A tyrosine on a loop of the target, just after a glycine, offers a binder both an aromatic ring to lean on and a hydroxyl to hydrogen-bond with. The target is an NlpC/P60 domain-containing protein from Alphaproteobacteria, possibly a single domain of it, and its partner here is an 88-residue minibinder.

Here is the target: MTDRRSLRSNGRVADRSLKGQVEAESFVEPQRHRVRWPVAAIYAGSTGVNKDRELAFGEGFEVLGTEGTRLFGYATRDGYVGYVDRDALAPYSLVPTHRVIAPTYWHSEPRLKCGYEPTPMPIGARVAVATTHRDHCDWAEIDLPAADTEDTGSAVYVPMPHLMPLDPLATDPVTEAERYLGVPYLWAGNSGFGIDCSGLVQAACLACGIACPGDSDQQATELGVALPEDAPLQRNDLIFWKRHVAWVVGDGRILHANARDMAVAYEDMKAAIDRIAVSDGPVTGQRRLALG

And here is the starting design: SELERRLAELVRRFNPRIVDVSYAVSYDPFDGWYRYRVVARDRDGRVFRFSFSLRSDDPDDVVFAARLKLLLSPLEPYEGSFPIRFGG

Computed backbone of the complex, before any changes:
């Protein structure tokens, strides 16, 4: 059976690149969109509540077609195929320049004392910063998409200390994963509002410019190179179980989004291996990334 | 009211099926916030809601705050009951 998470076709529409390979009513060029909500689900189907993954504000989604109230396509970051609510997406407009690296609020005014309720935004959101304003710290001005074609849109403001430029890329995946310490575990989560084990791995990899698929089973076969069973592990190595993955910190600990803590947390490596062996089975593999 | 009319016009830009809007507001003098709860109804009788807060009761500021909320959040279906009683 073809993995639906990777096949850019739903039987009615397909990516033009699949012409001659699959049956579909139409073959289309993808149209890039961006997420306009703080977080948007990637659903498994055109209806229903089965969430496979998430996208944060400013992340891209390549749209192939409309299915009722949802758009069918794939995530720009990794090619993950699914359905996103139409209202969560806006046409692609600005290339992000920064990412959110700390818990934050988006404010309607660039000042400490703002008279409007701010909007929480998660670690992992991406924004284009064009101008800044000063009030105690620098405040980045962020454009919001318009409600319709006759609306010019709006701006919100984020403290610059809560942002990091996308260029240059980060260099140490575990350091990037550590930004998520204390974030609640959320099945299929991909942001600072909630993240799962493979989501944490992907967030850190992408921050460092390392291609990374969305789910732990994909990561276990695609990410980096396999290590021998008895290889000494080092910082930034990955340990896999049947349905779990963790970062090796390099001081005898791992870092993972896990069900013991229902959060991103450190755990002693040997203790974690022993504990998970009881509930989910033994380590199934270990992998090392190609770091520059 | 005039604010209800303006909120209805605004909400229809996000959901053209909405036929009317009502709201409730409370003010907490301890923290200085006005808290708005907006209820919208579509032509099929479905009810949607959203809420927001600000330190002003000026209608222009209220409409501005509502617009920012709608730009960043889904218009949530309201299938429940309170705080507004619906005859049951």
């Amino acid at each position: 059976m073809t993995d639906r998470r990777s096949l850019r076709s739903n039987g009615r529409v397909a990516d033009r690149s699949l012409k001659g390979q699959v049956e579909a009513e139409s073959f289309v060029e993808p149209q890039r969109h961006r997420v306009r909500w703080p977080v948007a689900a990637i659903y498994a189907g055109s209806t229903g509540v089965n969430k496979d993954r998430e996208l944060a504000f400013g992340e891209g989604f390549e749209v192939l077609g409309t299915e009722g109230t949802r758009l069918f396509g794939y995530a720009t970051r990794d090619g993950y195929v699914g359905y996103v609510d139409r209202d969560a997406l806006a046409p692609y407009s600005l290339v992000p320049t920064h990412r959110v690296i700390a818990p934050t609020y988006w404010h309607s005014e660039p000042r400490l004392k703002c008279g409007y309720e701010p909007t929480p935004m998660p670690i992992g959101a991406r924004v284009a910063v064009a101008t800044t304003h000063r009030d105690h710290c620098d405040w980045a001005e962020i454009d919001l998409p318009a409600a319709d074609t006759e609306d010019t849109g709006s701006a919100v403001y984020v403290p610059m200390p809560h942002l990091m430029p996308l260029d240059p890329l980060a260099t140490d995946p575990v350091t990037e994963a550590e930004r998520y310490l204390g974030v609640p575990y959320l099945w299929a989560g991909n942001s600072g509002f909630g993240i799962d084990c493979s989501g944490l791995v992907q967030a850190a990899c992408l921050a460092c410019g390392i291609a990374c698929p969305g789910d732990s089973d994909q990561q276990a076969t695609e990410l980096g190179v396999a290590l021998p069973e008895d290889a000494p592990l080092q910082r930034n190595d990955l340990i896999f179980w049947k349905r779990h993955v963790a970062w090796v910190v390099g001081d005898g600990r791992i870092l993972h989004a896990n069900a013991r803590d229902m959060a991103v947390a450190y755990e002693d490596m040997k203790a974690a291996i022993d504990r998970i062996a009881v509930s989910d089975g033994p380590v199934t593999g270990q992998r090392r990334l190609a770091l520059g | 009211s005039e604010l209800e009319r303006r909120l209805a016009e605004l909400v229809r830009r996000f959901n053209p099926r909405i036929v009317d809007v009502s709201y409730a507001v409370s003010y907490d003098p301890f923290d200085g916030w006005y808290r708005y709860r907006v209820v919208a109804r579509d032509r099929d009788g479905r009810v949607f809601r959203f809420s927001f807060s600000l330190r002003s009761d000026d209608p222009d500021d209220v409409v501005f705050a509502a617009r920012l909320k709608l730009l960043l959040s889904p218009l949530e279906p309201y299938e429940g009951s309170f705080p507004i009683r619906f005859g049951g």

That tyrosine is Y116, and the binder surrounds it with W33, L54, D61, F64 and A65. Further along the binder's second helix, L71 and L72 face another patch, which includes the target's R36, W106 and L144. All the structures we discuss are models, and every effect on binding is an estimate that no experiment has checked. We compare each variant with the incumbent, the best design so far. Mutations always refer to the binder.

## Variant 1: a strand, a helix and a loop

We begin with F52Y, A65Y and P74V, which together are predicted to be severely damaging. Originally, F52 grazes the target's E117, A65 rests against Y116, and P74 lies on W37. The variant has no reliable bound arrangement, so we cannot read new contacts. A tyrosine may be too large for the space alanine fills, but any of the mutations could be responsible. We keep the starting design.

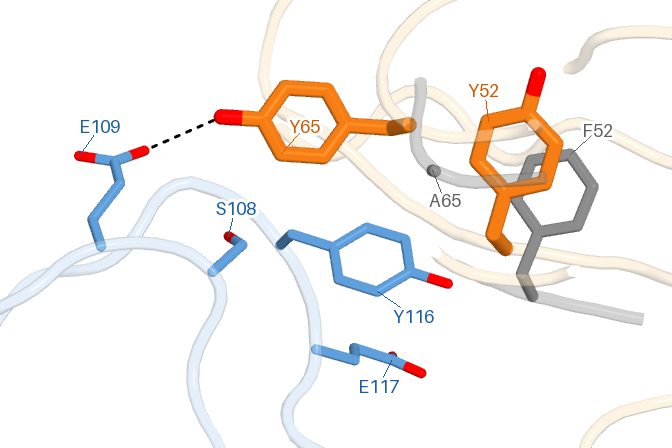
A65Y and F52Y near the target's Y116 and E117, with old side chains gray, new ones orange and target residues blue. In every panel, a dashed line is a polar contact in that particular model; the text goes by what most predictions agree on, which may be fewer bonds.

## Variant 2: histidine at 64

F64H is predicted to be tolerated, ranking about level with the incumbent. In the second helix, phenylalanine touches the target's S108 and Y116; the smaller, more polar histidine keeps only Y116. Elsewhere, binder F86 picks up target F193. Position 64 apparently does not require a large nonpolar ring, but the incumbent stays.

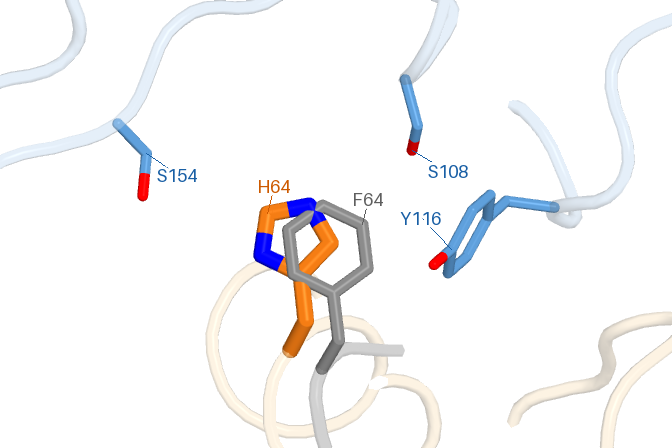
F64H beside the target's S108, Y116 and S154.

## Variant 3: positions 55 and 68

With R55K and L68P, the ranking is essentially unchanged. Loop residue 55 keeps its packing and its backbone hydrogen bond with target G115, a bond that needs no particular side chain. Proline, usually awkward in a helix, still brushes the target's S108 and V156 but leaves L144 and S154. Gains elsewhere, such as binder L72 reaching target F57 and M121, may offset losses at binder D61 and R67. Neither mutation is kept.

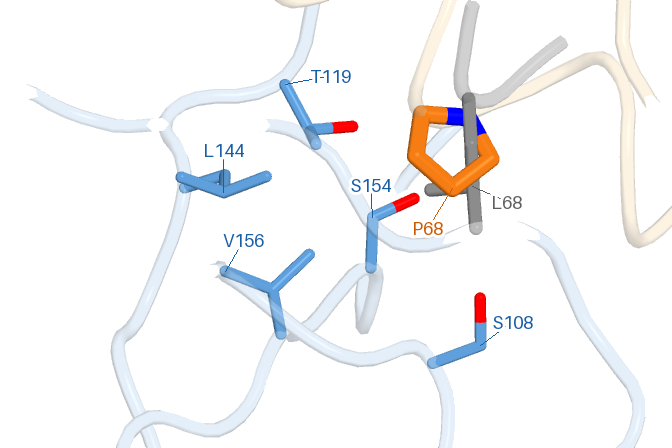
L68P with the target's S108, L144, S154 and V156.

## Variant 4: aromatics at 54 and 71

The pair L54W and L71F ranks far lower. In the incumbent, L54 packs from the third strand onto target Y116, while L71 touches A147 and hydrogen-bonds through its backbone to R36. Both side chains grow, and no convincing complex forms. Crowding is plausible, though this variant cannot tell us where. We set it aside.

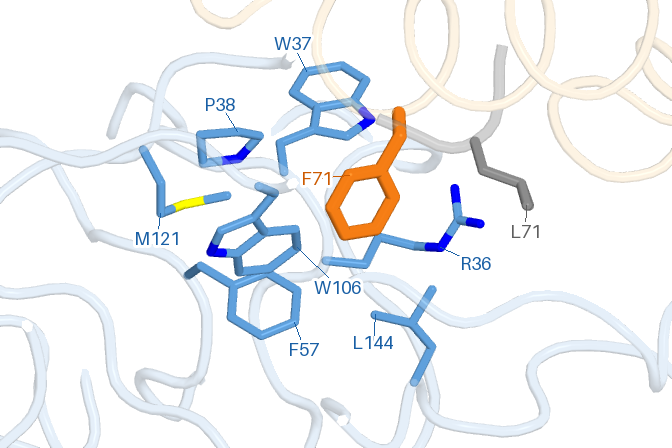
L71F among target residues including R36, W37, F57 and L144.

## Variant 5: positions 55 and 64

R55M with F64K is predicted to be advantageous, and becomes the incumbent. Methionine preserves the backbone bond and packing with target G115. Lysine gives up S108 but stays against Y116, as its long hydrocarbon stem allows. These contacts do not explain the gain, and we cannot divide the credit between the mutations.

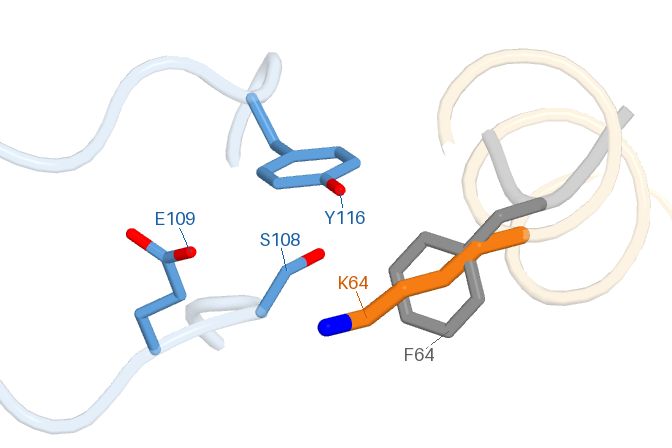
F64K near the target's S108, E109 and Y116.

## Variant 6: along the second helix

Combine D61Q, K64L and L71G, and the design is predicted to bind much worse. Beforehand, D61 hydrogen-bonds to target Y116, K64 leans on that ring, and L71's backbone engages R36. Afterward, there is no trustworthy placement of the binder. Glutamine might upset the hydrogen bond, or glycine might loosen the helix. The incumbent holds.

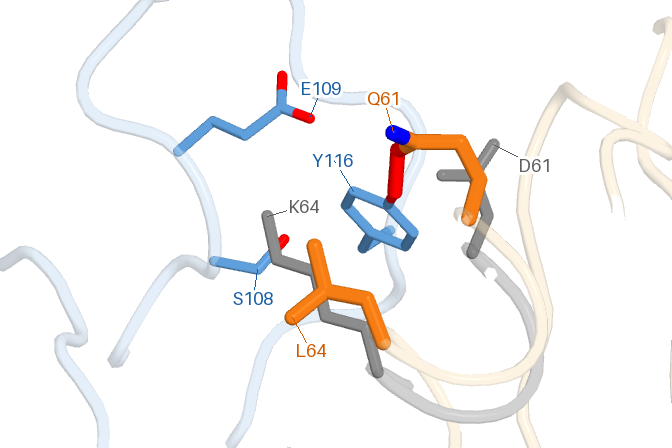
K64L and D61Q with the target's S108, E109 and Y116.

## Variant 7: positions 54 and 61

L54N and D61W rank far below the incumbent. Both original residues touch target Y116. Asparagine puts a polar group where leucine supplies nonpolar packing, while tryptophan replaces a small hydrogen-bond acceptor with a bulky ring. Either could explain why the complex becomes uncertain, and neither is carried forward.

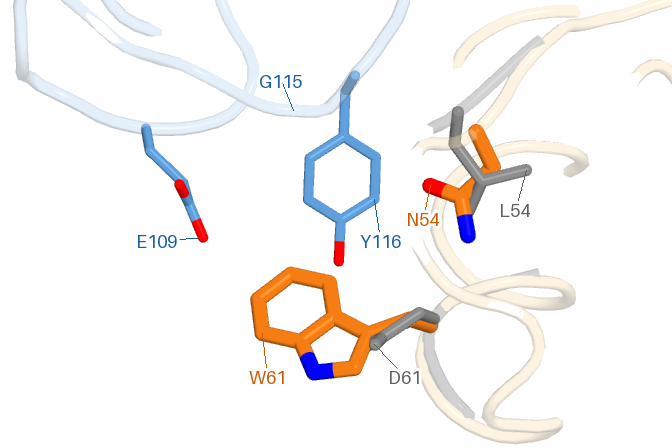
D61W and L54N, laid onto the earlier design's pose, near the target's E109, G115 and Y116.

## Variant 8: from the third strand to the helix

Next come F52Y, L54E, M55K and L72W, a combination predicted to be highly damaging. The original residues meet the target's E117, Y116, G115 and the W106–T119 patch, respectively; the replacements yield no dependable pose. Lysine at 55 was tolerated earlier, making it a weaker suspect. Every substitution of L54 so far has fared badly, although always in company. We discard the set.

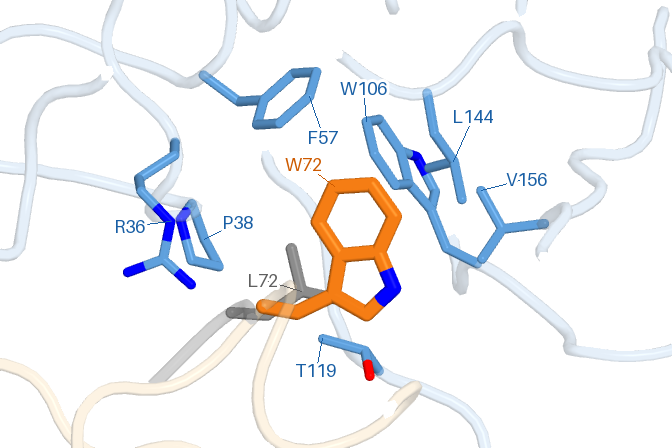
L72W facing target residues including F57, W106, T119 and L144.

## Variant 9: phenylalanine at 71

On its own, L71F is predicted to bind better, and it takes over as incumbent. The backbone bond to target R36 survives, and the ring adds packing on R36, L144 and P145. A flat aromatic face seems well suited to an arginine's stem and these nonpolar neighbors. Looking back, L54W becomes the likelier problem in variant 4, though the background has changed since then.

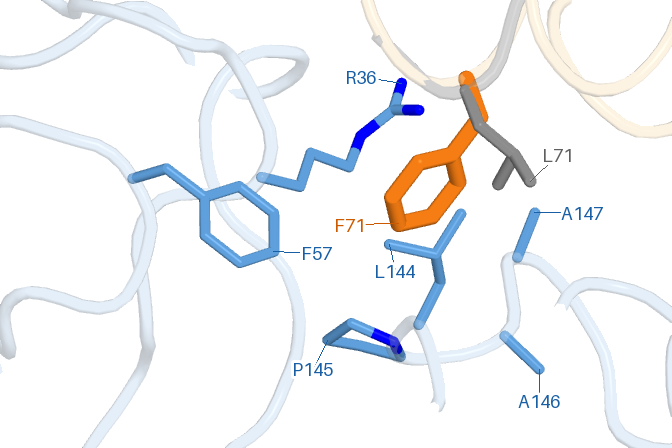
L71F with the target's R36, L144 and P145.

## Variant 10: the second strand and second helix

For W33M, L68F, F71W and L72W, the ranking falls steeply. In the incumbent, W33 covers target G115 through E117, L68 touches V156, F71 has its new packing, and L72 meets W106 and T119. No credible interface remains to inspect. Enlarging neighboring helix residues together may overfill the site, and losing the W33 ring may also matter. Nothing is retained.

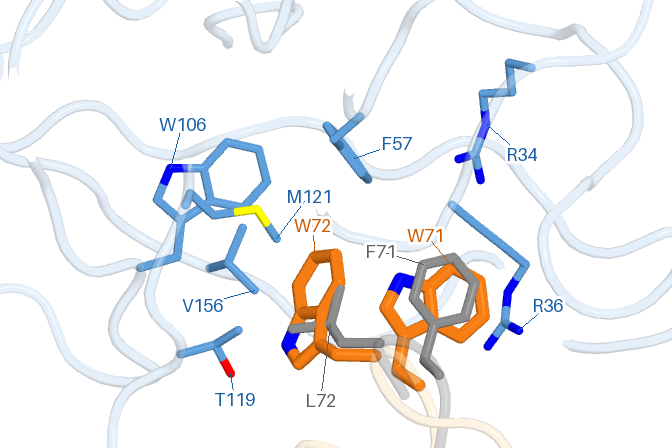
L72W and F71W near the target's R36, F57, W106 and M121.

## Variant 11: both helices

F14W, V63I, L68V and L72F together rank higher, giving us a new incumbent. The biggest contact change is at 72, where phenylalanine keeps the target's W106 and T119 and extends to P38, F57, M121, L144 and V156. It appears to fill a largely hydrophobic pocket that leucine only partly occupies.

On the first helix, W14 adds target A146 to R36 and A147. The smaller V68 still touches V156, and position 63 remains without a lasting target contact. Binder K64 also gains packing on target S108 and a salt bridge to E109. F72 is an attractive explanation, but this variant does not isolate it.

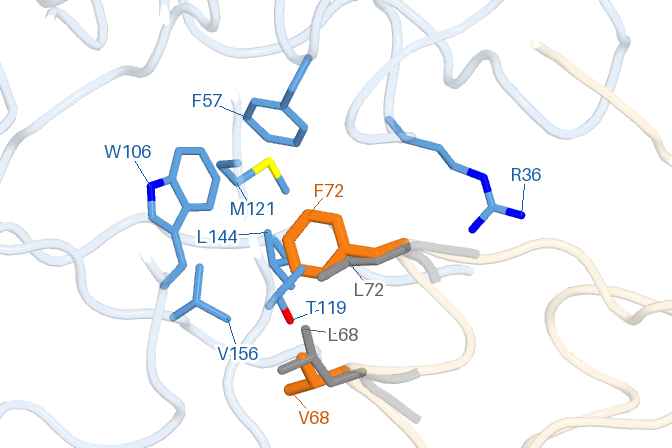
L72F and L68V among target residues including F57, W106, M121 and V156.

## Variant 12: tryptophan at 73

S73W is predicted to bind far worse. This loop serine only skims target W37. The tryptophan makes a backbone hydrogen bond to R36 but no steady packing, and binder L75 gains a backbone bond to target D87. Meanwhile, the binder's W14 loses A146, and W33 and S53 each lose a contact with E117. That suggests a shift of the whole binder that weakens established interactions. Serine stays.

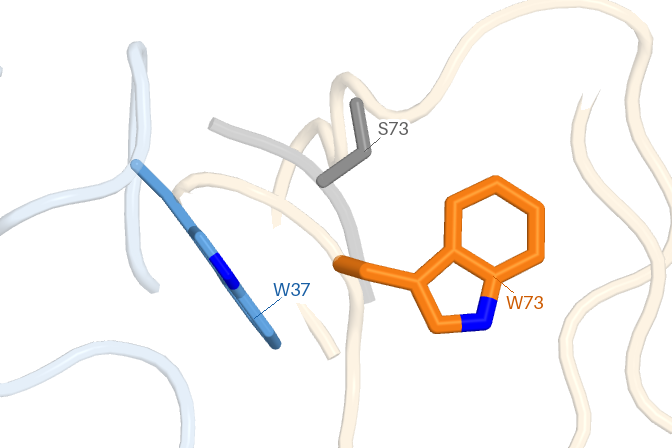
S73W beside the target's W37.

## Variant 13: asparagine at 28

D28N is predicted to be tolerated, with no clear change in rank. Neither residue at this first-strand position makes steady contact with the target, so removing the charge plausibly matters little. Binder K64 loses a hydrogen bond to the backbone of target S108, at no evident cost. We stay with the incumbent.

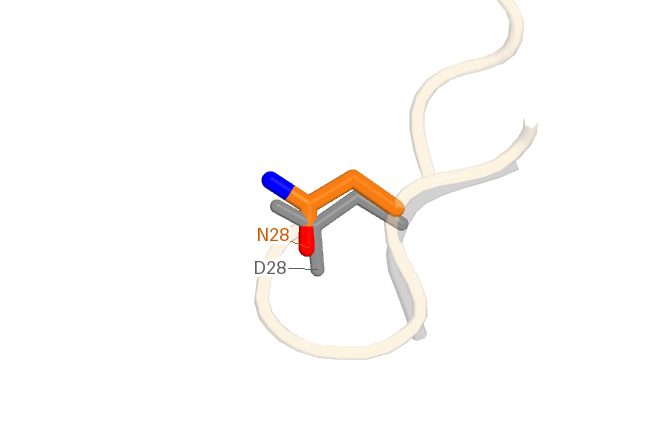
D28N, with no target residue close enough to be drawn.

## Variant 14: loop positions 73, 81 and 88

The combination S73W, S81P and G88D is predicted to be advantageous, and replaces the incumbent. This time W73 packs on the target's P38 and P120, whose rings are good partners for an aromatic face. Positions 81 and 88 have no persistent target contact before or after. Since S73W alone ranked far lower, its companions may act indirectly, perhaps by restraining the loop, but the contacts do not show how.

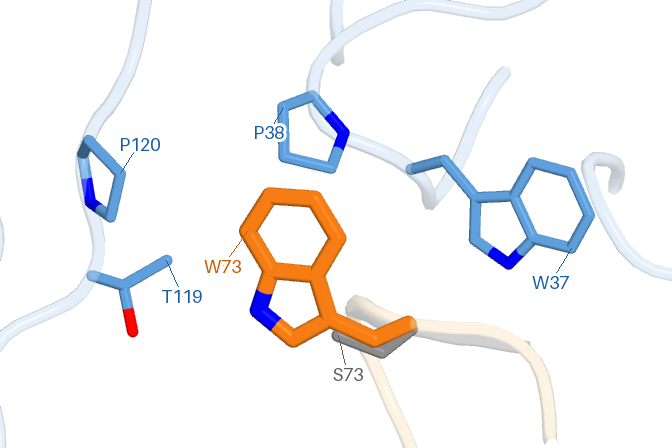
S73W with the target's W37, P38, T119 and P120.

## Variant 15: tyrosine at 72

F72Y ranks much lower. Tyrosine keeps most of the pocket contacts and adds a hydrogen bond to target W106, but loses P38. Binder W14 and F71 also gain contacts, with target A90 and F57 respectively. The hydroxyl probably costs more to bury and accommodate than its hydrogen bond repays. We keep phenylalanine.

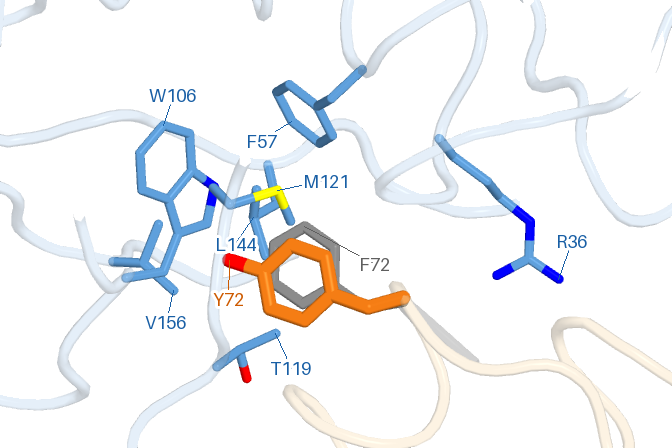
F72Y surrounded by target residues including F57, W106, M121 and L144.

## What the target asks for

The best design is variant 14, which has a confidently modeled interface and is predicted to bind far better than the start. It carries F14W, R55M, V63I, F64K, L68V, L71F, L72F, S73W, S81P and G88D.

Its sequence is: SELERRLAELVRRWNPRIVDVSYAVSYDPFDGWYRYRVVARDRDGRVFRFSFSLMSDDPDDVIKAARVKLFFWPLEPYEGPFPIRFGD

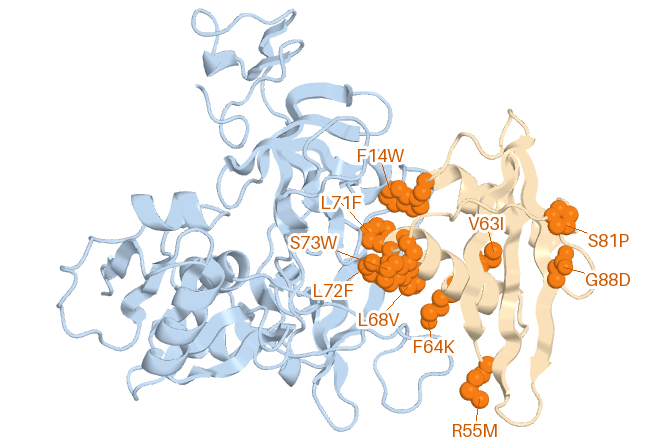
The final complex, with the target pale blue, the binder pale orange and side chains that differ from the start as orange spheres.

The predictions favor a binder that holds two patches. Around target Y116, they favor keeping the aromatic W33, nonpolar L54, hydrogen-bonding D61 and small A65, with backbone bonds from binder positions 53 and 55 to target E117 and G115. Positions 55 and 64 accept more varied side chains.

At the other patch, they favor phenylalanine at 71 against target R36, L144 and P145, and phenylalanine at 72 in the pocket lined by F57, W106 and M121. Binder W14 and V68 pack nearby. Around the edges, binder R13, K64, R67 and K69 supply positive charges for the target's D148, E109, D151 and E117.

The clearest things to avoid are a hydroxyl on the ring at 72 and tryptophan at 73 without the accompanying loop mutations. Replacing L54 or D61, or putting tryptophan at 72, also looks risky in these predictions, although those mutations were only ever tried alongside others.